A tyrosine on a strand of the 11 kDa light chain of flagellar outer arm dynein, from Chlamydomonas reinhardtii, marks the site that this nanobody addresses, together with the loop leading into that strand and an adjacent helical face. All structures and binding effects described here are computed predictions, and none is measured.

Target sequence: MADEKEQQGEQGYQLQSQHFYKIITSYMPESFEQDAVQIALIAVDKYRQLKDIAFYIKHEYDKKYPGSGKATEGVYHCIVGKSFASAVSHETRQFIHMKVDTYHVILWKSKDTPFTPGGE

Starting nanobody: EVQLVESGGGLVQPGGSLRLSCAASGFSFEYAWMHWVRQAPGKGLEWIGRIDYDGDTKYAPSLKSLVTISRDNSKNTLYLQMNSLRAEDTATYYCVRTLLGRGRGGNPHWGQGTTVTVSS

Numbering is sequential along each chain and follows no antibody scheme. In the starting model, the CDR3 backbone hydrogen-bonds to that tyrosine, target Tyr21, and to the preceding Ser17, Gln18 and His19. CDR1 and CDR2 lie against the target helices around Ile42 and Lys64, while binder His35, Val96, Thr98 and Trp110 surround target Leu15. Each round modifies the best design so far, called the reference, and is judged against it.

Round 1 makes the swap T98L in CDR3, where the threonine rests against target Leu15. Predicted affinity increases, and Leu98 enters the reference. The leucine keeps that contact and also reaches target Gln16, suggesting that a longer, nonpolar side chain covers this loop better.

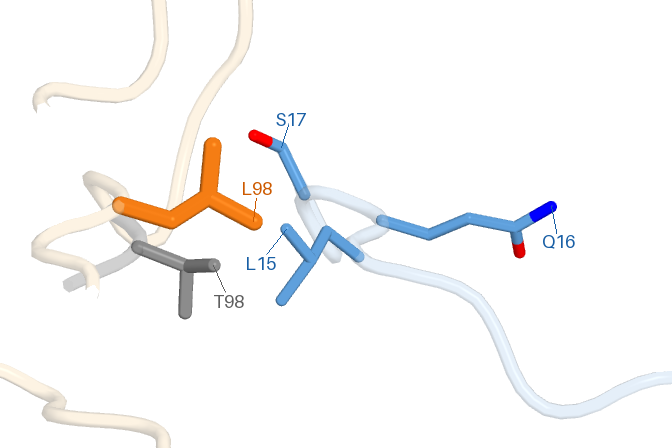
T98L beside target Leu15, Gln16 and Ser17, with the old side chain gray, the new one orange and target residues blue. Throughout, dashed lines are the polar contacts of just the one model drawn; the description keeps to bonds found in a majority of the models.

Round 2 tests W33Y+K58S. In CDR1, Trp33 lies against target Gln18, while Lys58 in CDR2 has no lasting target contact. The pair is expected to enhance affinity, and both swaps are kept. Tyr33 meets target Ile42, and binder Tyr53 shifts its hydrogen bond from target Asp45 to Lys46. Covering the hydrophobic isoleucine may be the benefit, though this round cannot separate the swaps.

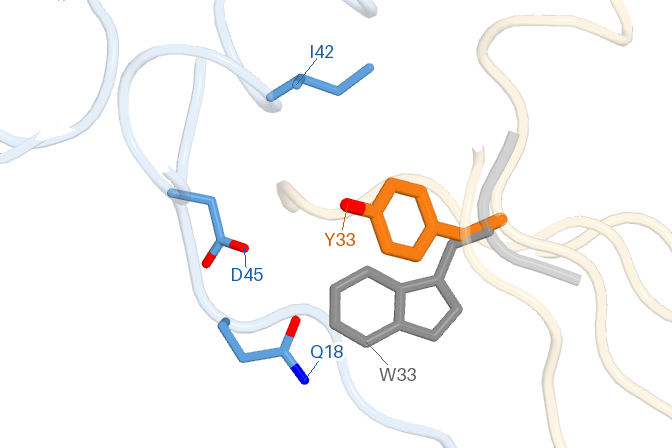
W33Y with target Gln18, Ile42 and Asp45.

Round 3 introduces G101A at a CDR3 glycine that grazes target Ser17, His19, Phe20, Tyr21 and Leu41. Predicted affinity decreases, so glycine stays. Alanine engages these residues more closely, but binder Leu99 loses its backbone hydrogen bond to target Ser17, and binder Leu100 leaves target Ile42. Even a methyl group seems to displace the neighbouring residues.

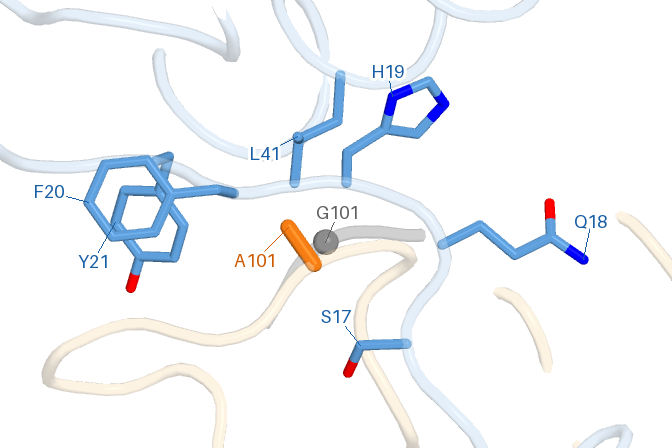
G101A amid target Ser17, His19, Phe20, Tyr21 and Leu41.

In round 4, G105Y replaces a CDR3 glycine in faint contact with target Tyr21. Predicted affinity is essentially unchanged, and the reference stands. The tyrosine reaches target Glu30, Glu33, Gln34 and Val37, with hydrogen bonds to Glu33 and, through its backbone, Tyr21. Losses elsewhere, including binder Leu100's contact with target Ile42, may offset these gains.

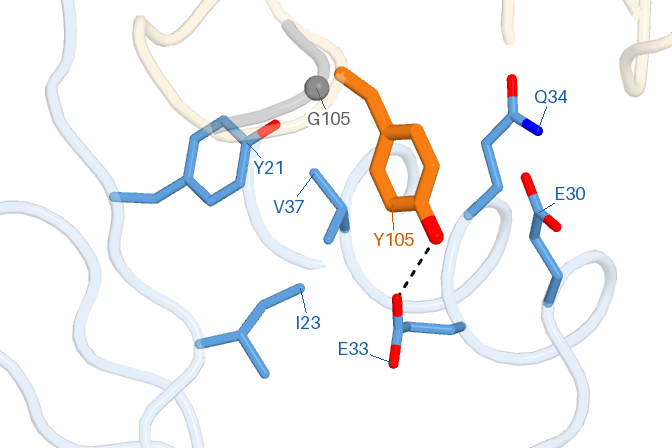
G105Y near target Tyr21, Glu30, Glu33, Gln34 and Val37.

Round 5 tries G101S at the glycine lying between target Leu41 and the loop around His19. The swap is expected to hurt greatly and is dropped. The binder cannot be placed reliably, leaving no contacts to interpret, but the space is probably too tight for serine.

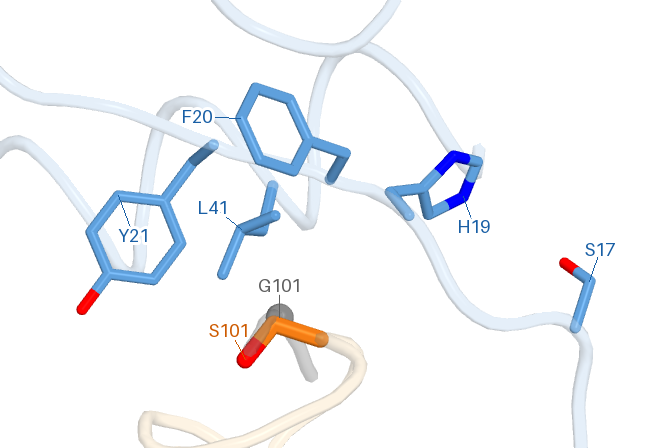
G101S with target Ser17, His19, Phe20, Tyr21 and Leu41.

Round 6 combines R97Y+R102F in CDR3. Arg97 hydrogen-bonds to target Gln38, while Arg102 bonds to the backbone of target Ser17 and pairs its own backbone with those of His19 and Tyr21. Predicted affinity decreases sharply, and neither swap is retained. Tyr97 still bonds to Gln38 and Phe102 keeps the backbone pairing, although binder Leu99 moves off Gln38. These contacts do not explain so large a loss.

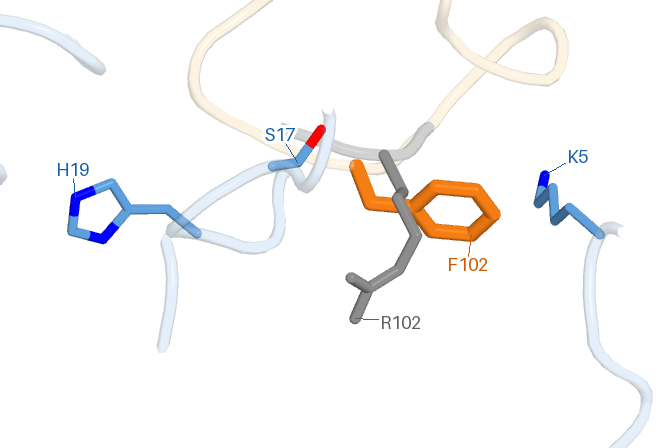
R102F beside target Lys5, Ser17 and His19.

Round 7 applies Y33W, restoring the original residue where tyrosine now touches target Ile42. This is expected to reduce affinity, so Tyr33 remains. Tryptophan returns to target Gln18, and binder Tyr53 loses its hydrogen bond to target Lys46. With binder Ser58 held constant, the comparison shows a preference for tyrosine itself, perhaps because the smaller ring fits better against the helix.

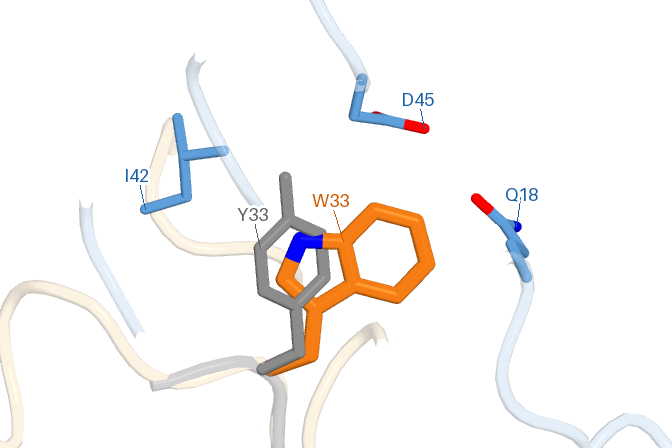
Y33W with target Gln18, Ile42 and Asp45.

Round 8 makes Y53W in CDR2, where tyrosine leans on target Ile42 and hydrogen-bonds to Lys46. Predicted affinity decreases, and the swap is discarded. Tryptophan retains the Ile42 contact without the hydrogen bond, and binder Tyr33 loses touch with Ile42. The bulkier indole may sit awkwardly on this helix.

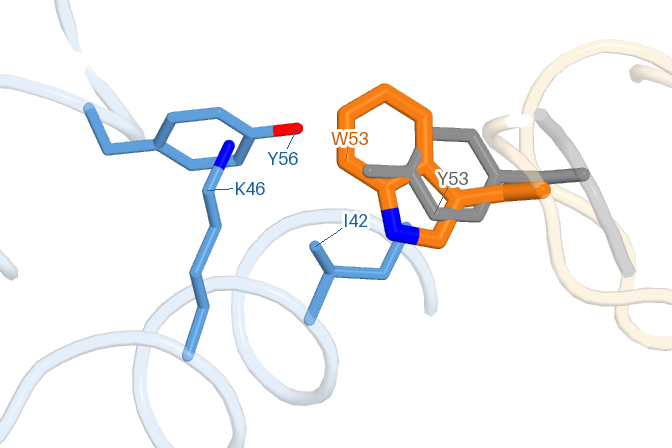
Y53W near target Ile42, Lys46 and Tyr56.

In round 9, R102S shortens the arginine that bonds to the target backbone at Ser17, His19 and Tyr21. Predicted affinity holds steady, and the reference keeps arginine. Serine gives up the Ser17 bond but preserves the main-chain pairing, which appears to matter more than the side chain.

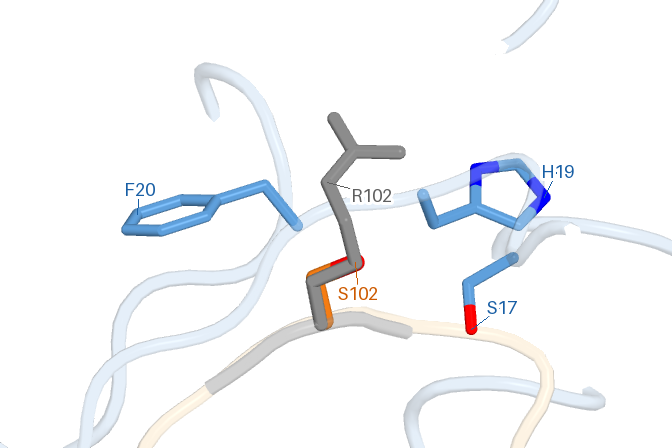
R102S beside target Ser17, His19 and Phe20.

Round 10 pairs F27S+A32S in CDR1. Both original residues brush target Gln38, and Phe27 also skims Gln34. The combination is expected to reduce affinity substantially and is not adopted. Ser27 hydrogen-bonds to Gln34, while Ser32 finds no stable partner. Binder Ser28 and Tyr31 lose their respective bonds to target Asp35 and Glu60, with Tyr31 turning to Asp35 and Lys64. The original nonpolar residues may support the shape of CDR1, but their separate roles are unresolved.

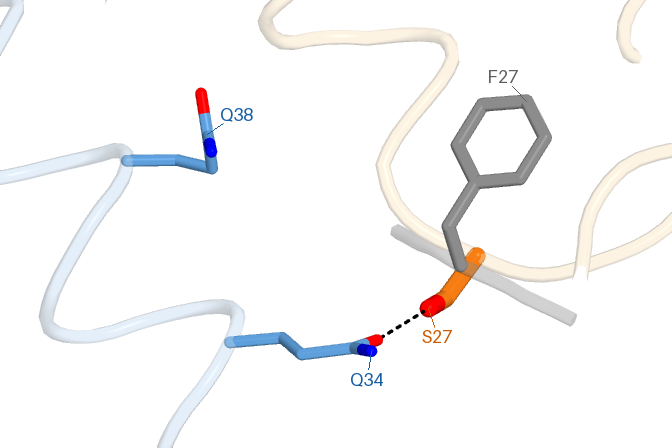
F27S with target Gln34 and Gln38.

Round 11 tests Y53V, removing the ring that contacts target Ile42 and the hydrogen bond to Lys46. Little change in affinity is predicted, and tyrosine is retained. Valine only just reaches either residue. The hydrogen bond thus seems dispensable, making bulk a likelier explanation for the tryptophan result.

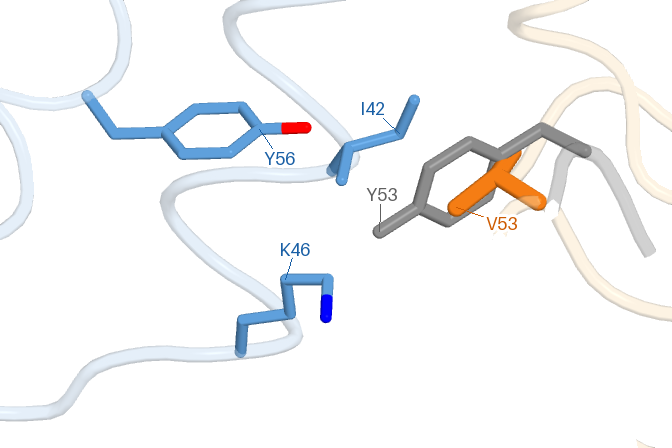
Y53V near target Ile42, Lys46 and Tyr56.

Round 12 introduces H35Y+G101L. In CDR1, His35 sits against target Leu15, while binder Gly101 lightly contacts the target around Phe20 and Leu41. Predicted affinity decreases steeply, and both swaps are dropped. No dependable bound arrangement emerges. Crowding by leucine would agree with the alanine and serine results, though Tyr35 may also contribute.

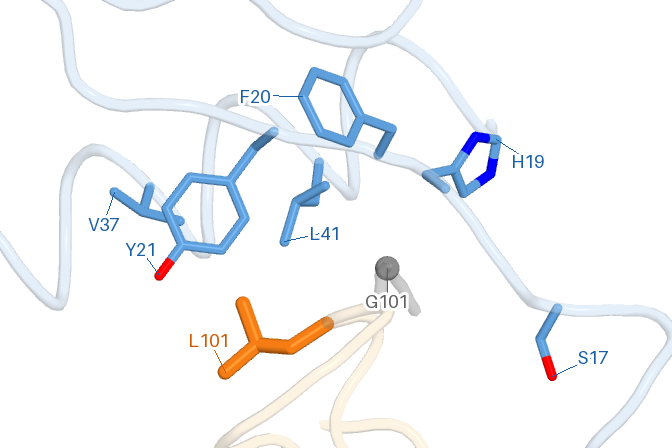
G101L amid target Ser17, His19, Phe20, Tyr21, Val37 and Leu41.

In round 13, G105V adds a branched side chain to the glycine that skims target Tyr21. The swap is expected neither to help nor to hurt, and is set aside. Valine makes the same marginal contact, presumably being too short to reach the target helix.

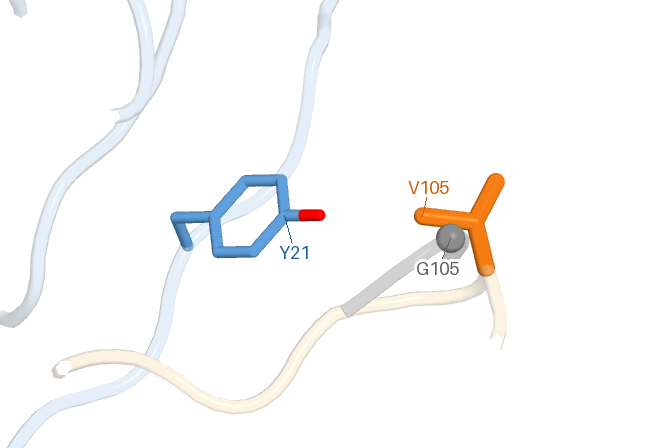
G105V beside target Tyr21.

Round 14 makes G103A at another CDR3 glycine on the edge of target Tyr21. It is expected to hurt, so the reference is unchanged. Alanine settles against Tyr21, but the backbones of binder Arg104 and Gly106 stop bonding to that residue. Neutral swaps lose those bonds too, so the cost may instead lie in a loop conformation that favors glycine.

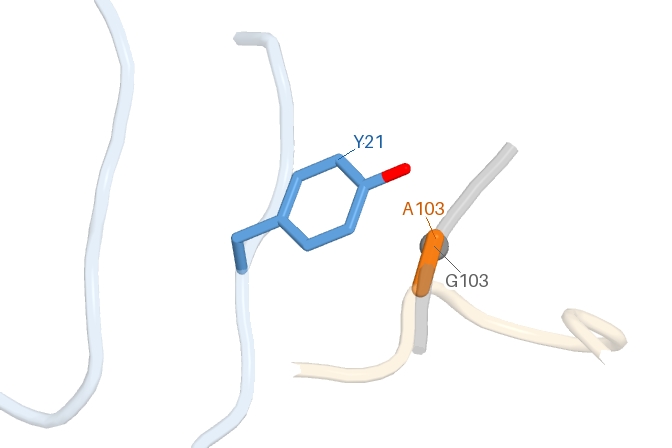
G103A next to target Tyr21.

Round 15 tries G101Y, placing a ring where glycine has glancing contact with target Ser17, His19, Phe20, Tyr21 and Leu41. Predicted affinity decreases markedly, and glycine again stays. The modelled complex is too uncertain to read, but the result fits a position with no room for a side chain.

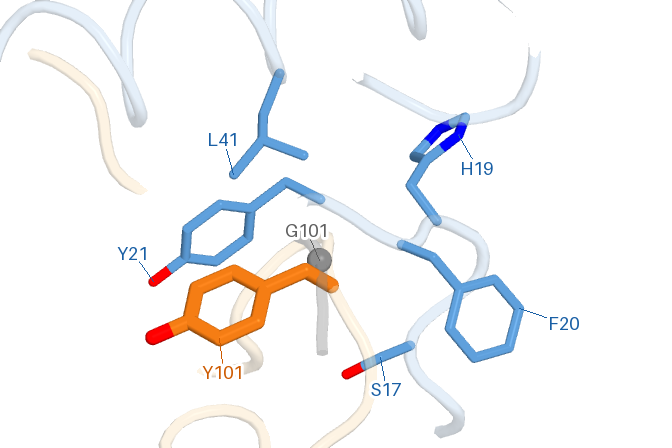
G101Y with target Ser17, His19, Phe20, Tyr21 and Leu41.

Round 16 applies R102M to the arginine bonded to target Ser17, His19 and Tyr21. Predicted affinity stays level, and the swap is not carried forward. Methionine maintains the backbone pairing and trades the Ser17 bond for contact with target Phe20, apparently an even exchange.

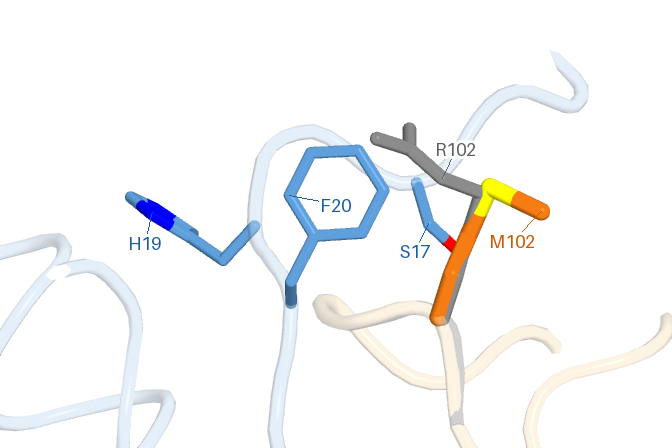
R102M near target Ser17, His19 and Phe20.

In round 17, R102Y replaces the same arginine along the target backbone. No appreciable effect on affinity is expected, and arginine remains. The ring lies over target Ser17, His19 and Phe20, with the main-chain bonds to His19 and Tyr21 intact. This tolerance casts suspicion on R97Y in round 6, although that swap is never tested alone.

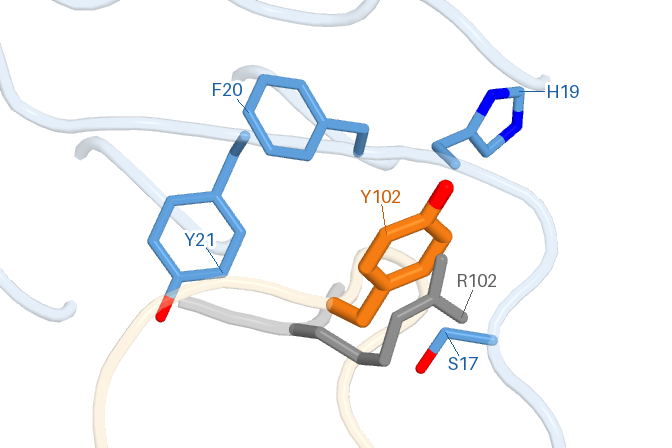
R102Y beside target Ser17, His19, Phe20 and Tyr21.

Round 18 combines A32Y+R104L. Ala32 in CDR1 grazes target Gln38, and the backbone of Arg104 in CDR3 hydrogen-bonds to target Tyr21. The pair is expected to hurt severely and is discarded. The binder's placement becomes uncertain, so contacts cannot show whether the added bulk, the lost charge or something else is responsible.

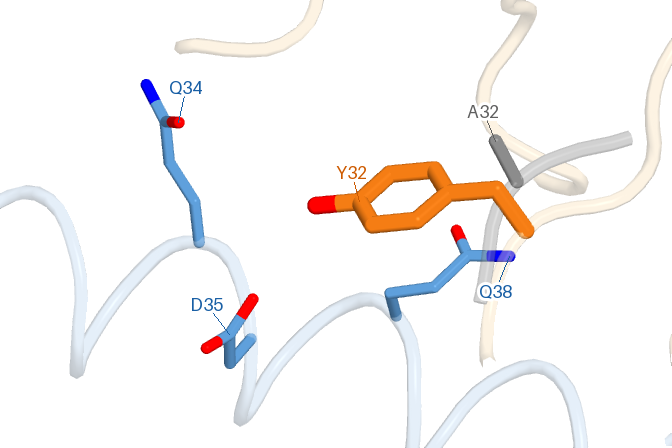
A32Y with target Gln34, Asp35 and Gln38.

Round 19 tests G105F at the glycine in light contact with target Tyr21. Predicted affinity increases slightly, and Phe105 joins the reference. Its backbone hydrogen-bonds to Tyr21, and it nestles among target Tyr21, Ile23, Glu33, Gln34 and Val37, while binder Arg104 gains a salt bridge to Glu33. Phenylalanine plausibly suits this partly hydrophobic patch because it reaches farther than valine and, unlike tyrosine, has no hydroxyl to accommodate.

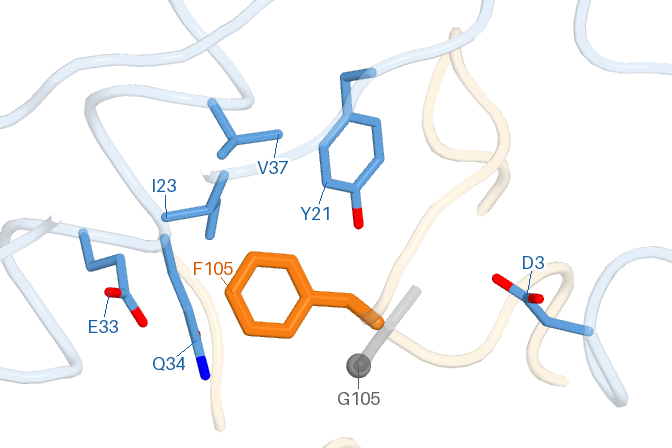
G105F amid target Tyr21, Ile23, Glu33, Gln34 and Val37.

The best design overall carries W33Y+K58S+T98L+G105F. Its predicted affinity is far higher than that of the starting nanobody, and its interface is modelled with confidence.

Final sequence: EVQLVESGGGLVQPGGSLRLSCAASGFSFEYAYMHWVRQAPGKGLEWIGRIDYDGDTSYAPSLKSLVTISRDNSKNTLYLQMNSLRAEDTATYYCVRLLLGRGRFGNPHWGQGTTVTVSS

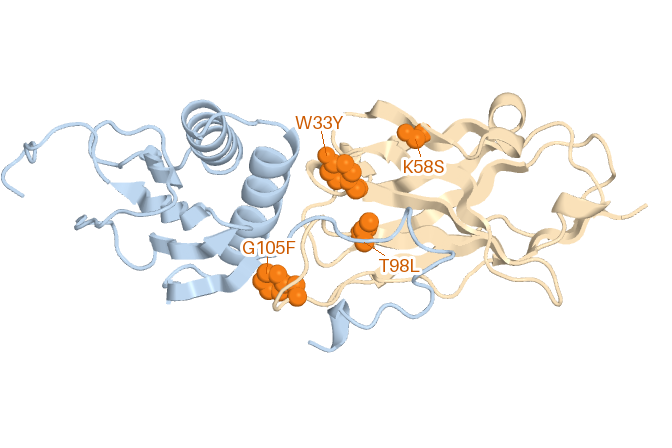
The final complex, with the target pale blue, the binder pale orange and side chains that differ from the start as orange spheres.

For this target, the predictions favor a CDR3 whose backbone, at binder positions 100 and 102, pairs with target Gln18, His19 and Tyr21. The side chain at 102 can be arginine, serine, methionine or tyrosine with little predicted difference. Nonpolar contacts flank this pairing: binder Leu98 on target Leu15, binder Leu99 and Leu100 around target Leu41 and, for a small gain, binder Phe105 between target Ile23 and Val37. On the helices, the preferred model sets binder Tyr31 and Tyr33 against target Ile42, with binder Ser28 and Glu30 providing polar partners for target Lys64. Binder position 53 accepts tyrosine or valine, and Ser58 has no demonstrated benefit of its own.

The predictions argue most consistently against replacing binder Gly101, and also against alanine at 103 and tryptophan at 33 or 53. R97Y+R102F, F27S+A32S and A32Y+R104L are strongly disfavored as pairs. Added contact alone does not ensure higher predicted affinity: the favored binder enlarges its nonpolar side chains at 98 and 105 and keeps glycine at 101 and 103, where CDR3 runs close to the target.